# A Minibinder Against a Streptomyces DsbA Family Protein

The target was a DsbA family protein from Streptomyces.

Target sequence: MSDSSPASAPAPATARPAAVVLDVWCELQCPDCHRALDDLRALRERYGDRLEVRLRHFPLEKHKHAFAAAQAAEEATEQGKGWAYVEAVLGRVEELTREGEPFLVAVARELGLDGEEFDTALIDGRHILIVDADQAEGKAIGVTGTPTYVIGGERLDGGKSQEGLRARVEEIADRLLAGQD

Starting binder: SEEAVREEFLRVWRALRHKTDLSFQEDYDLKLTNGMYRAYAPDDPEYQEAKQFLREYQERKARQ

All structures and binding outcomes described here were computed, and none was measured.

## The surface around target I123 and D124

Introducing L54E+R55W into the binder's third helix was predicted to lower binding sharply. R55 had hydrogen-bonded to target T120 and rested against target I123, which L54 grazed. The mutant could not be placed reliably, so its contacts were unknown. A carboxylate beside isoleucine, or an indole replacing a flexible polar group, could each have been responsible.

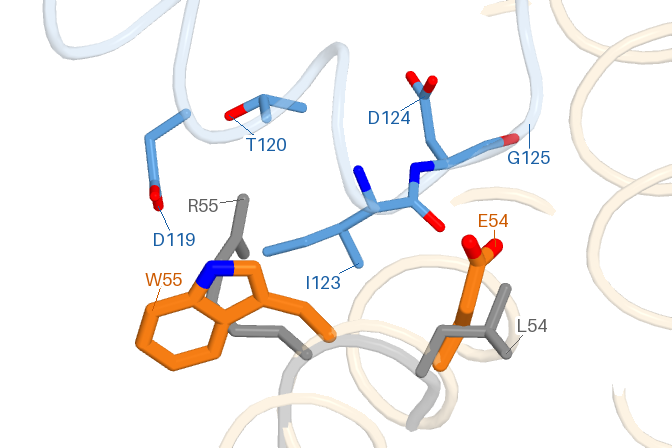
L54E+R55W laid onto the earlier pose near target T120 and I123, with old side chains in gray, new ones in orange and target residues in blue. Dashes in these pictures mark polar contacts in a single prediction; a bond that most other predictions lack is treated as absent in the text.

K31R+G35R, in the second helix, rendered the binder much stickier in the prediction. K31 had lain against target I128, whereas R31 formed a salt bridge with target E101 and a hydrogen bond to the L122 backbone. R35 kept glycine's backbone hydrogen bond with target D124, and both packed against R126 and bonded to its backbone. Binder F24 and Y28 also gained contact with target F67, while L32 drew back from I128 and L129. Arginine's reach and multiple hydrogen-bond donors plausibly helped, though the shares of the two mutations were not separable. This mutant became the baseline.

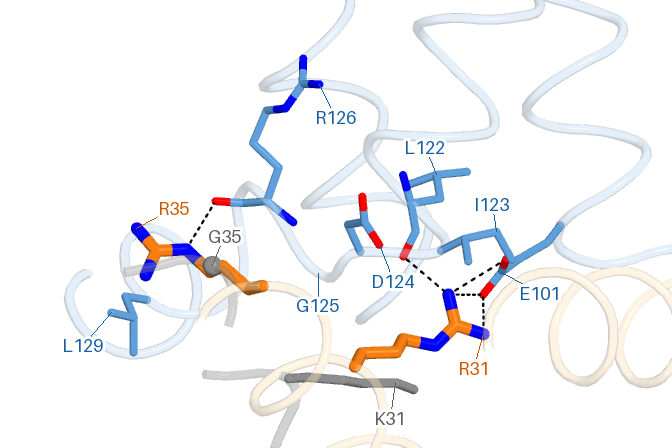
K31R+G35R with target E101, L122, D124 and R126.

## The third helix and the edge near target K64

With L54I+K61Y, both in the third helix, the modelled complex seemed more loosely bound. I54 touched target I123 as leucine had. Y61 replaced a like-charge approach to target K64 with packing on K64 and H65 and a backbone hydrogen bond. However, binder N34 lost its bond to the I123 backbone and A62 left target P102, perhaps offsetting those gains. The baseline stood.

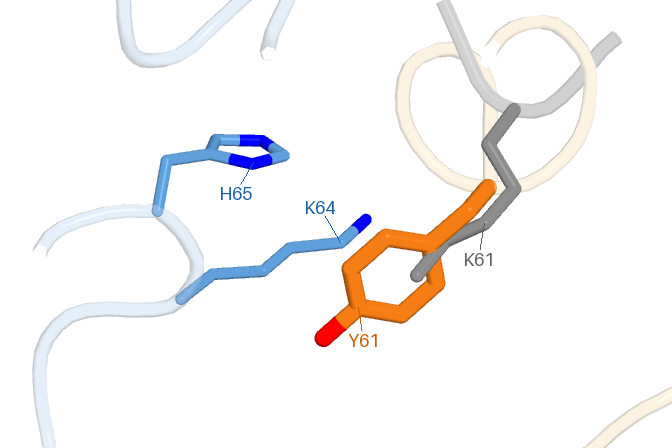
K61Y beside target K64 and H65.

Introducing K51G+A62M into the same helix was expected to weaken binding greatly. K51 had packed against target I123, and A62 against E99 and P102. No dependable arrangement emerged. Glycine removes packing surface and tends to destabilize helices, while methionine may have been too large for alanine's place.

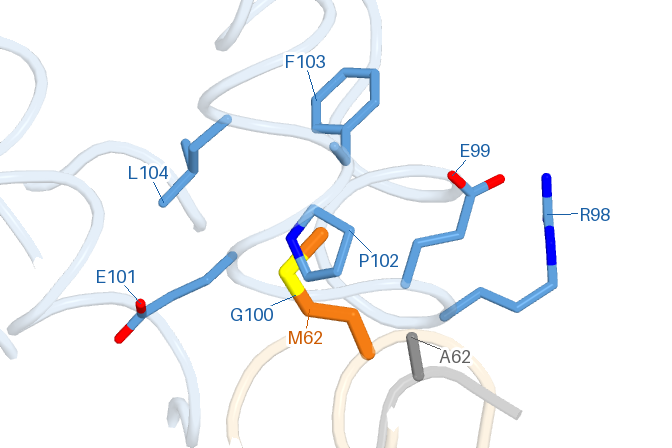
A62M laid onto the earlier pose near target E99 and P102.

## The hydrophobic patch at target I128 and L129

L32M+K61R made the binder far less sticky in the model. In the second helix, M32 packed on target I128 and L129, which leucine had only brushed. R61 added contact with target K64 but kept a positive charge beside it. Meanwhile, binder N34 and R35 lost their hydrogen bonds to the target backbone at I123 and D124, and Y47 lost its packing on D124. The added packing may have come at the expense of this polar network.

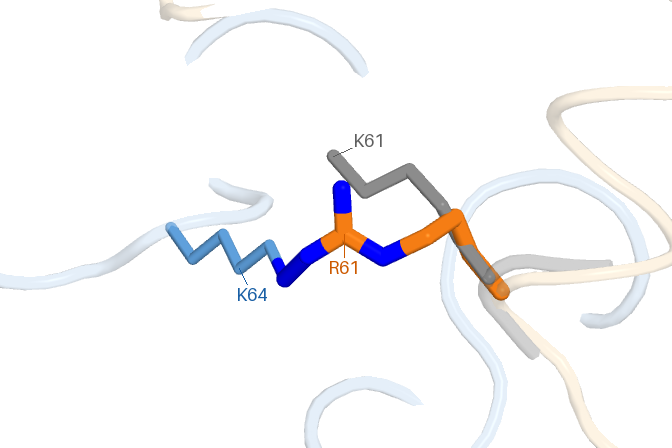
K61R next to target K64.

With L32I+L54G, the predicted complex seemed much more loosely bound, and its geometry was uncertain. L32 had been marginally in contact with target I128 and L129, and L54 had covered I123. Both β-branched isoleucine and glycine suit helices less well than leucine, and glycine offered nothing to cover I123, but neither was tested alone.

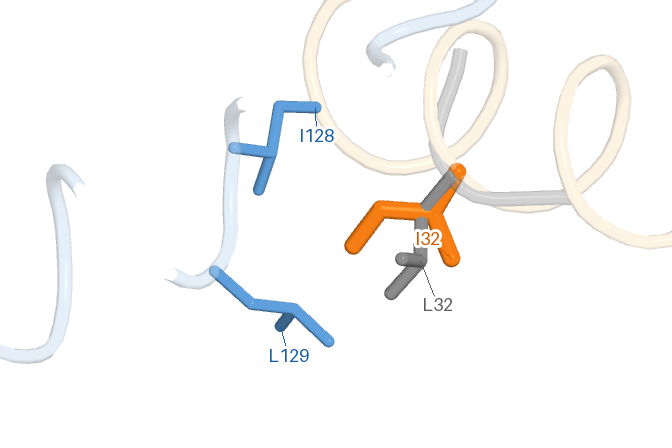
L32I laid onto the earlier pose beside target I128 and L129.

Introducing Y28W+L32T into the second helix was computed to reduce binding severely. Y28 had packed on target F67, I128 and D132 and hydrogen-bonded to D132. The binder shifted, leaving W28 against L129 and T32 without a stable contact. Binder F24 left F67, and R31 lost its links to E101 and L122. Tyrosine's shape and hydroxyl may have helped fix the original orientation.

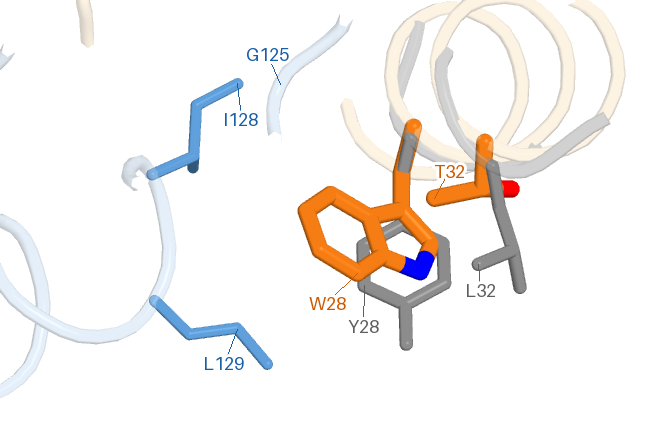
Y28W+L32T near target I128 and L129, with the old binder laid onto the new pose.

## Along the second helix

M36A rendered the binder stickier in the prediction. Neither methionine nor alanine made a lasting contact with the target, so the contacts did not explain the gain. Alanine's strong preference for helices was one possible cause. M36A was carried into the baseline.

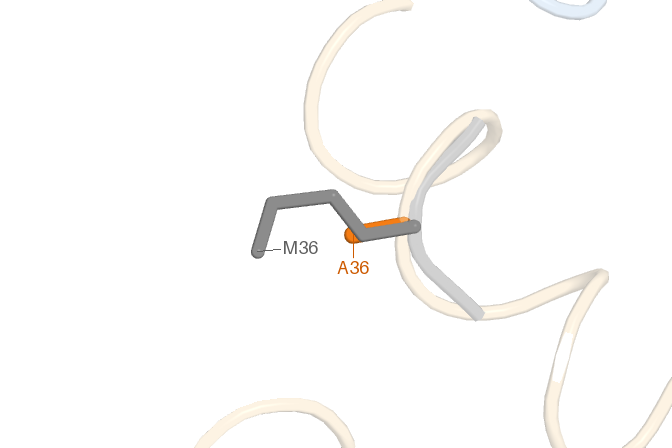
M36A, with no target residue close enough to be drawn.

With Y28R+Q58P, the modelled complex seemed far more loosely bound and had no trustworthy geometry. Y28R removed the ring that had spanned target F67, I128 and D132. Q58 had packed on target E101, and proline, lacking an amide hydrogen, probably disturbed the third helix there.

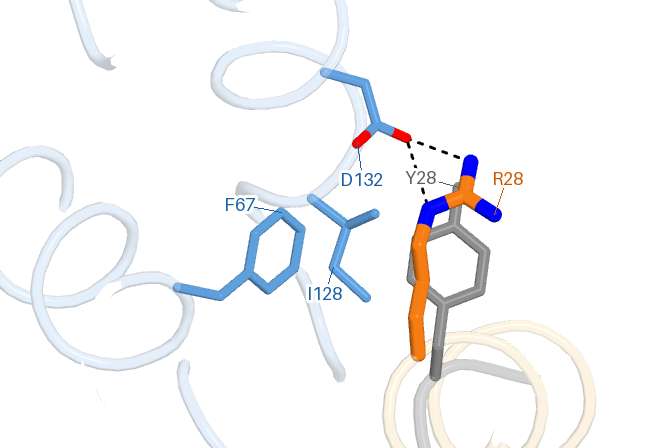
Y28R with target F67, I128 and D132.

Introducing N34M was predicted to leave binding about the same. Asparagine's hydrogen bond to the backbone of target I123 gave way to methionine packing against D124. That bond therefore appeared replaceable, but the baseline kept N34.

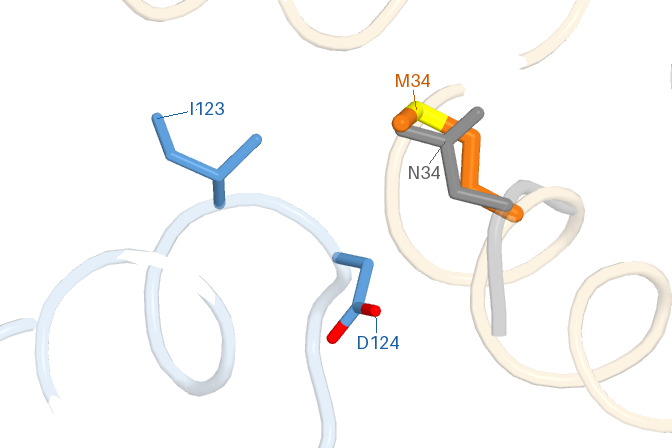
N34M beside target I123 and D124.

Y28R+R35S left the binder much less sticky in the calculation. R28 formed a salt bridge with target D132 and still touched I128, but lost F67. S35 merely packed on D124, whereas arginine had reached G125, R126 and L129 and made two hydrogen bonds to the target backbone. Binder F24 again left F67, and R31 left E101 and L122. One new charge pair apparently could not repay these losses.

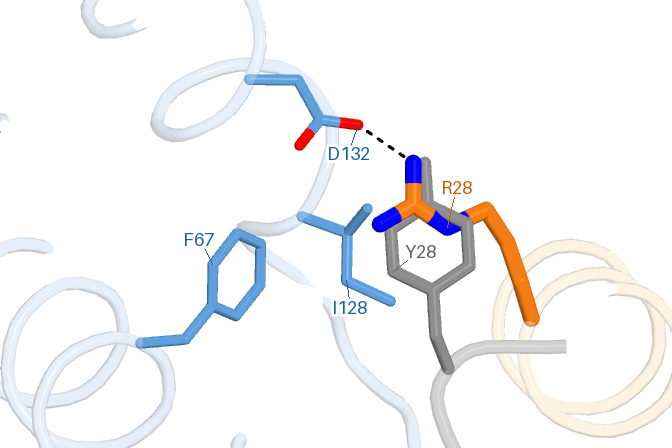
Y28R near target F67, I128 and D132.

With F24E+N34D, the predicted complex seemed much looser, and the binder's position was unresolved. F24 had packed on target F67, and N34 had bonded to the I123 backbone. Glutamate is a poor partner for an aromatic face, and aspartate cannot donate asparagine's hydrogen bond and might repel nearby target D124.

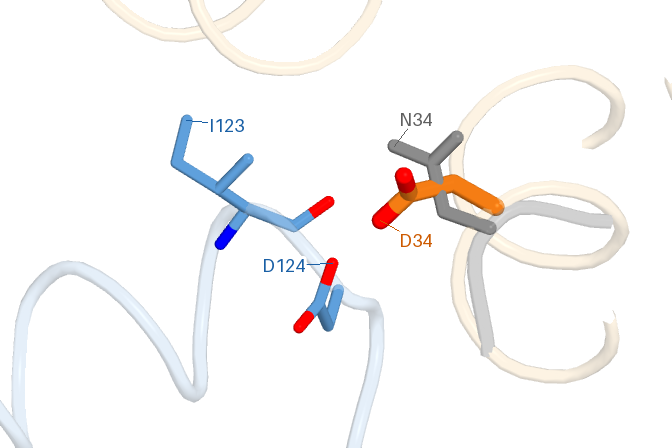
N34D laid onto the earlier pose beside target I123 and D124.

## Target residues D119 to R126

Introducing R35H+R55Y was expected to lower binding steeply. R35 had lain across target G125, R126 and L129, while R55 in this baseline formed a salt bridge with target D119. The mutant could not be positioned with confidence. Histidine lacks arginine's reach, and tyrosine its charge.

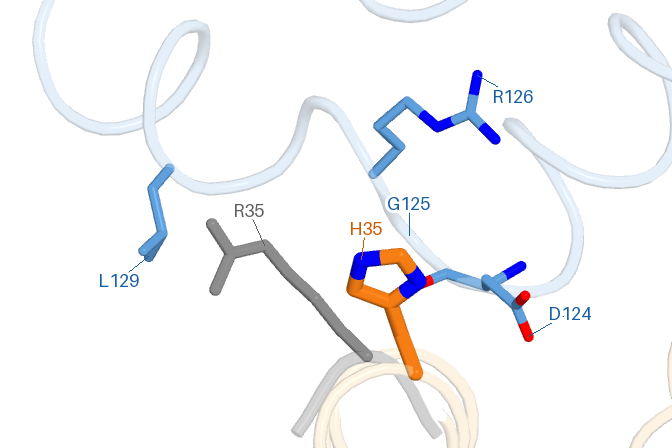
R35H laid onto the earlier pose near target D124, G125, R126 and L129.

R35L+R55N likewise rendered the binder far less sticky in the model, again without a reliable placement. Leucine offered no side-chain donor for the backbone of target R126, and short, neutral asparagine could not reproduce the D119 salt bridge. Either loss may have mattered.

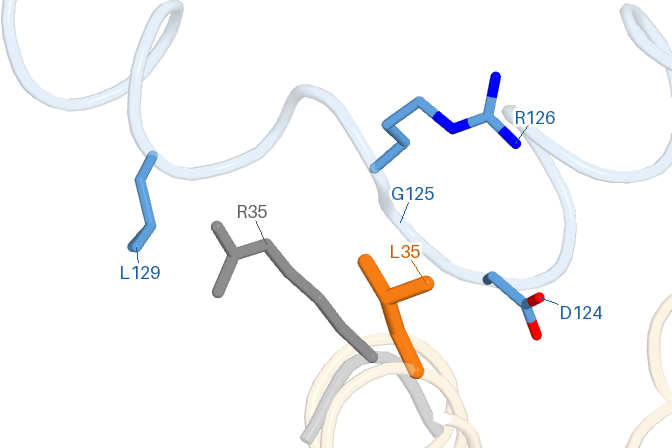
R35L laid onto the earlier pose near target D124, G125, R126 and L129.

With R35K, the computed complex seemed more loosely bound. Lysine retained the backbone hydrogen bond with target D124 and packing on R126, but lost G125, L129 and the bond to the R126 backbone. Because the charge was unchanged, this single mutation suggested that arginine's length and broad guanidinium group mattered.

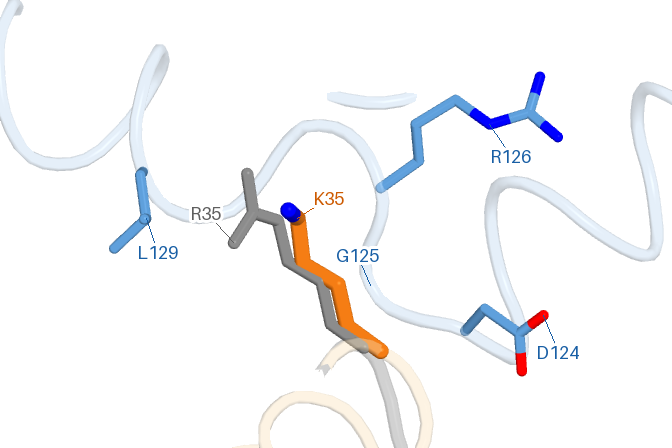
R35K with target D124, G125, R126 and L129.

## The flanks at target L129 and E101

Introducing L32F+Q58V was predicted to raise binding. F32 packed on target I128 and L129, which leucine had scarcely reached, and V58 kept glutamine's contact with E101. Binder R55 gained packing on I123, while R35 gave up both contacts with R126, showing that these were not indispensable. A rigid ring may have suited the hydrophobic patch, but methionine had reached the same residues in a much poorer mutant, and V58 could also have contributed. Both mutations were kept.

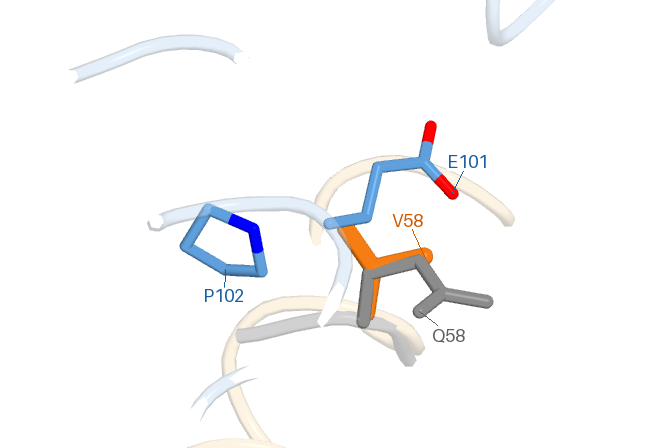
Q58V beside target E101 and P102.

## The whole interface

This baseline, carrying K31R+L32F+G35R+M36A+Q58V, was the best design overall. It had a confidently modelled interface and was predicted to bind far better than the starting binder.

Final binder: SEEAVREEFLRVWRALRHKTDLSFQEDYDLRFTNRAYRAYAPDDPEYQEAKQFLREYVERKARQ

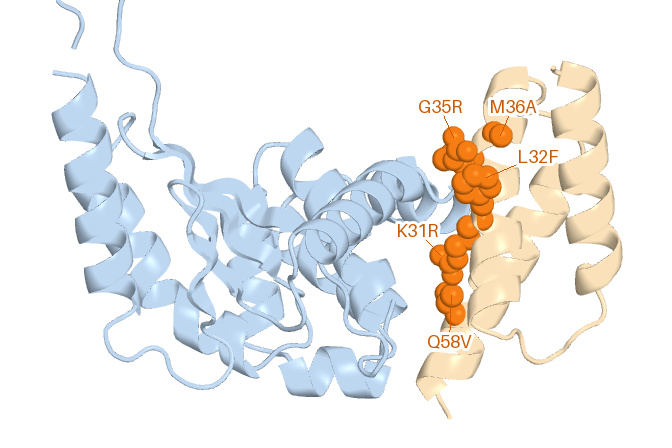
The final complex, with the target in pale blue, the binder in pale orange and side chains that differ from the start as orange spheres.

The predictions favored hydrophobic cover for target F67, I128 and L129, supplied by binder F24, Y28 and F32, with the Y28 hydroxyl bonding to target D132. They favored arginine at binder position 31, for target E101 and the L122 backbone, and at 35, lying over G125 and L129. Binder R38 and Y47 engaged target D124, although neither was varied. In the third helix, K51, L54 and R55 enclosed target I123, with R55 also reaching D119 and T120. Compact V58 and A62 met the stretch from target E99 to P102. Away from the contacts, alanine was preferred to methionine at binder position 36, while position 34 accepted asparagine or methionine.

The predictions disfavored shortening R35, even to lysine. Replacing Y28 or R55, putting glycine or proline into the third helix, and adding acidic residues near target F67, I123 or D124 also accompanied large predicted losses, although these came from double mutants and could not be assigned to single positions.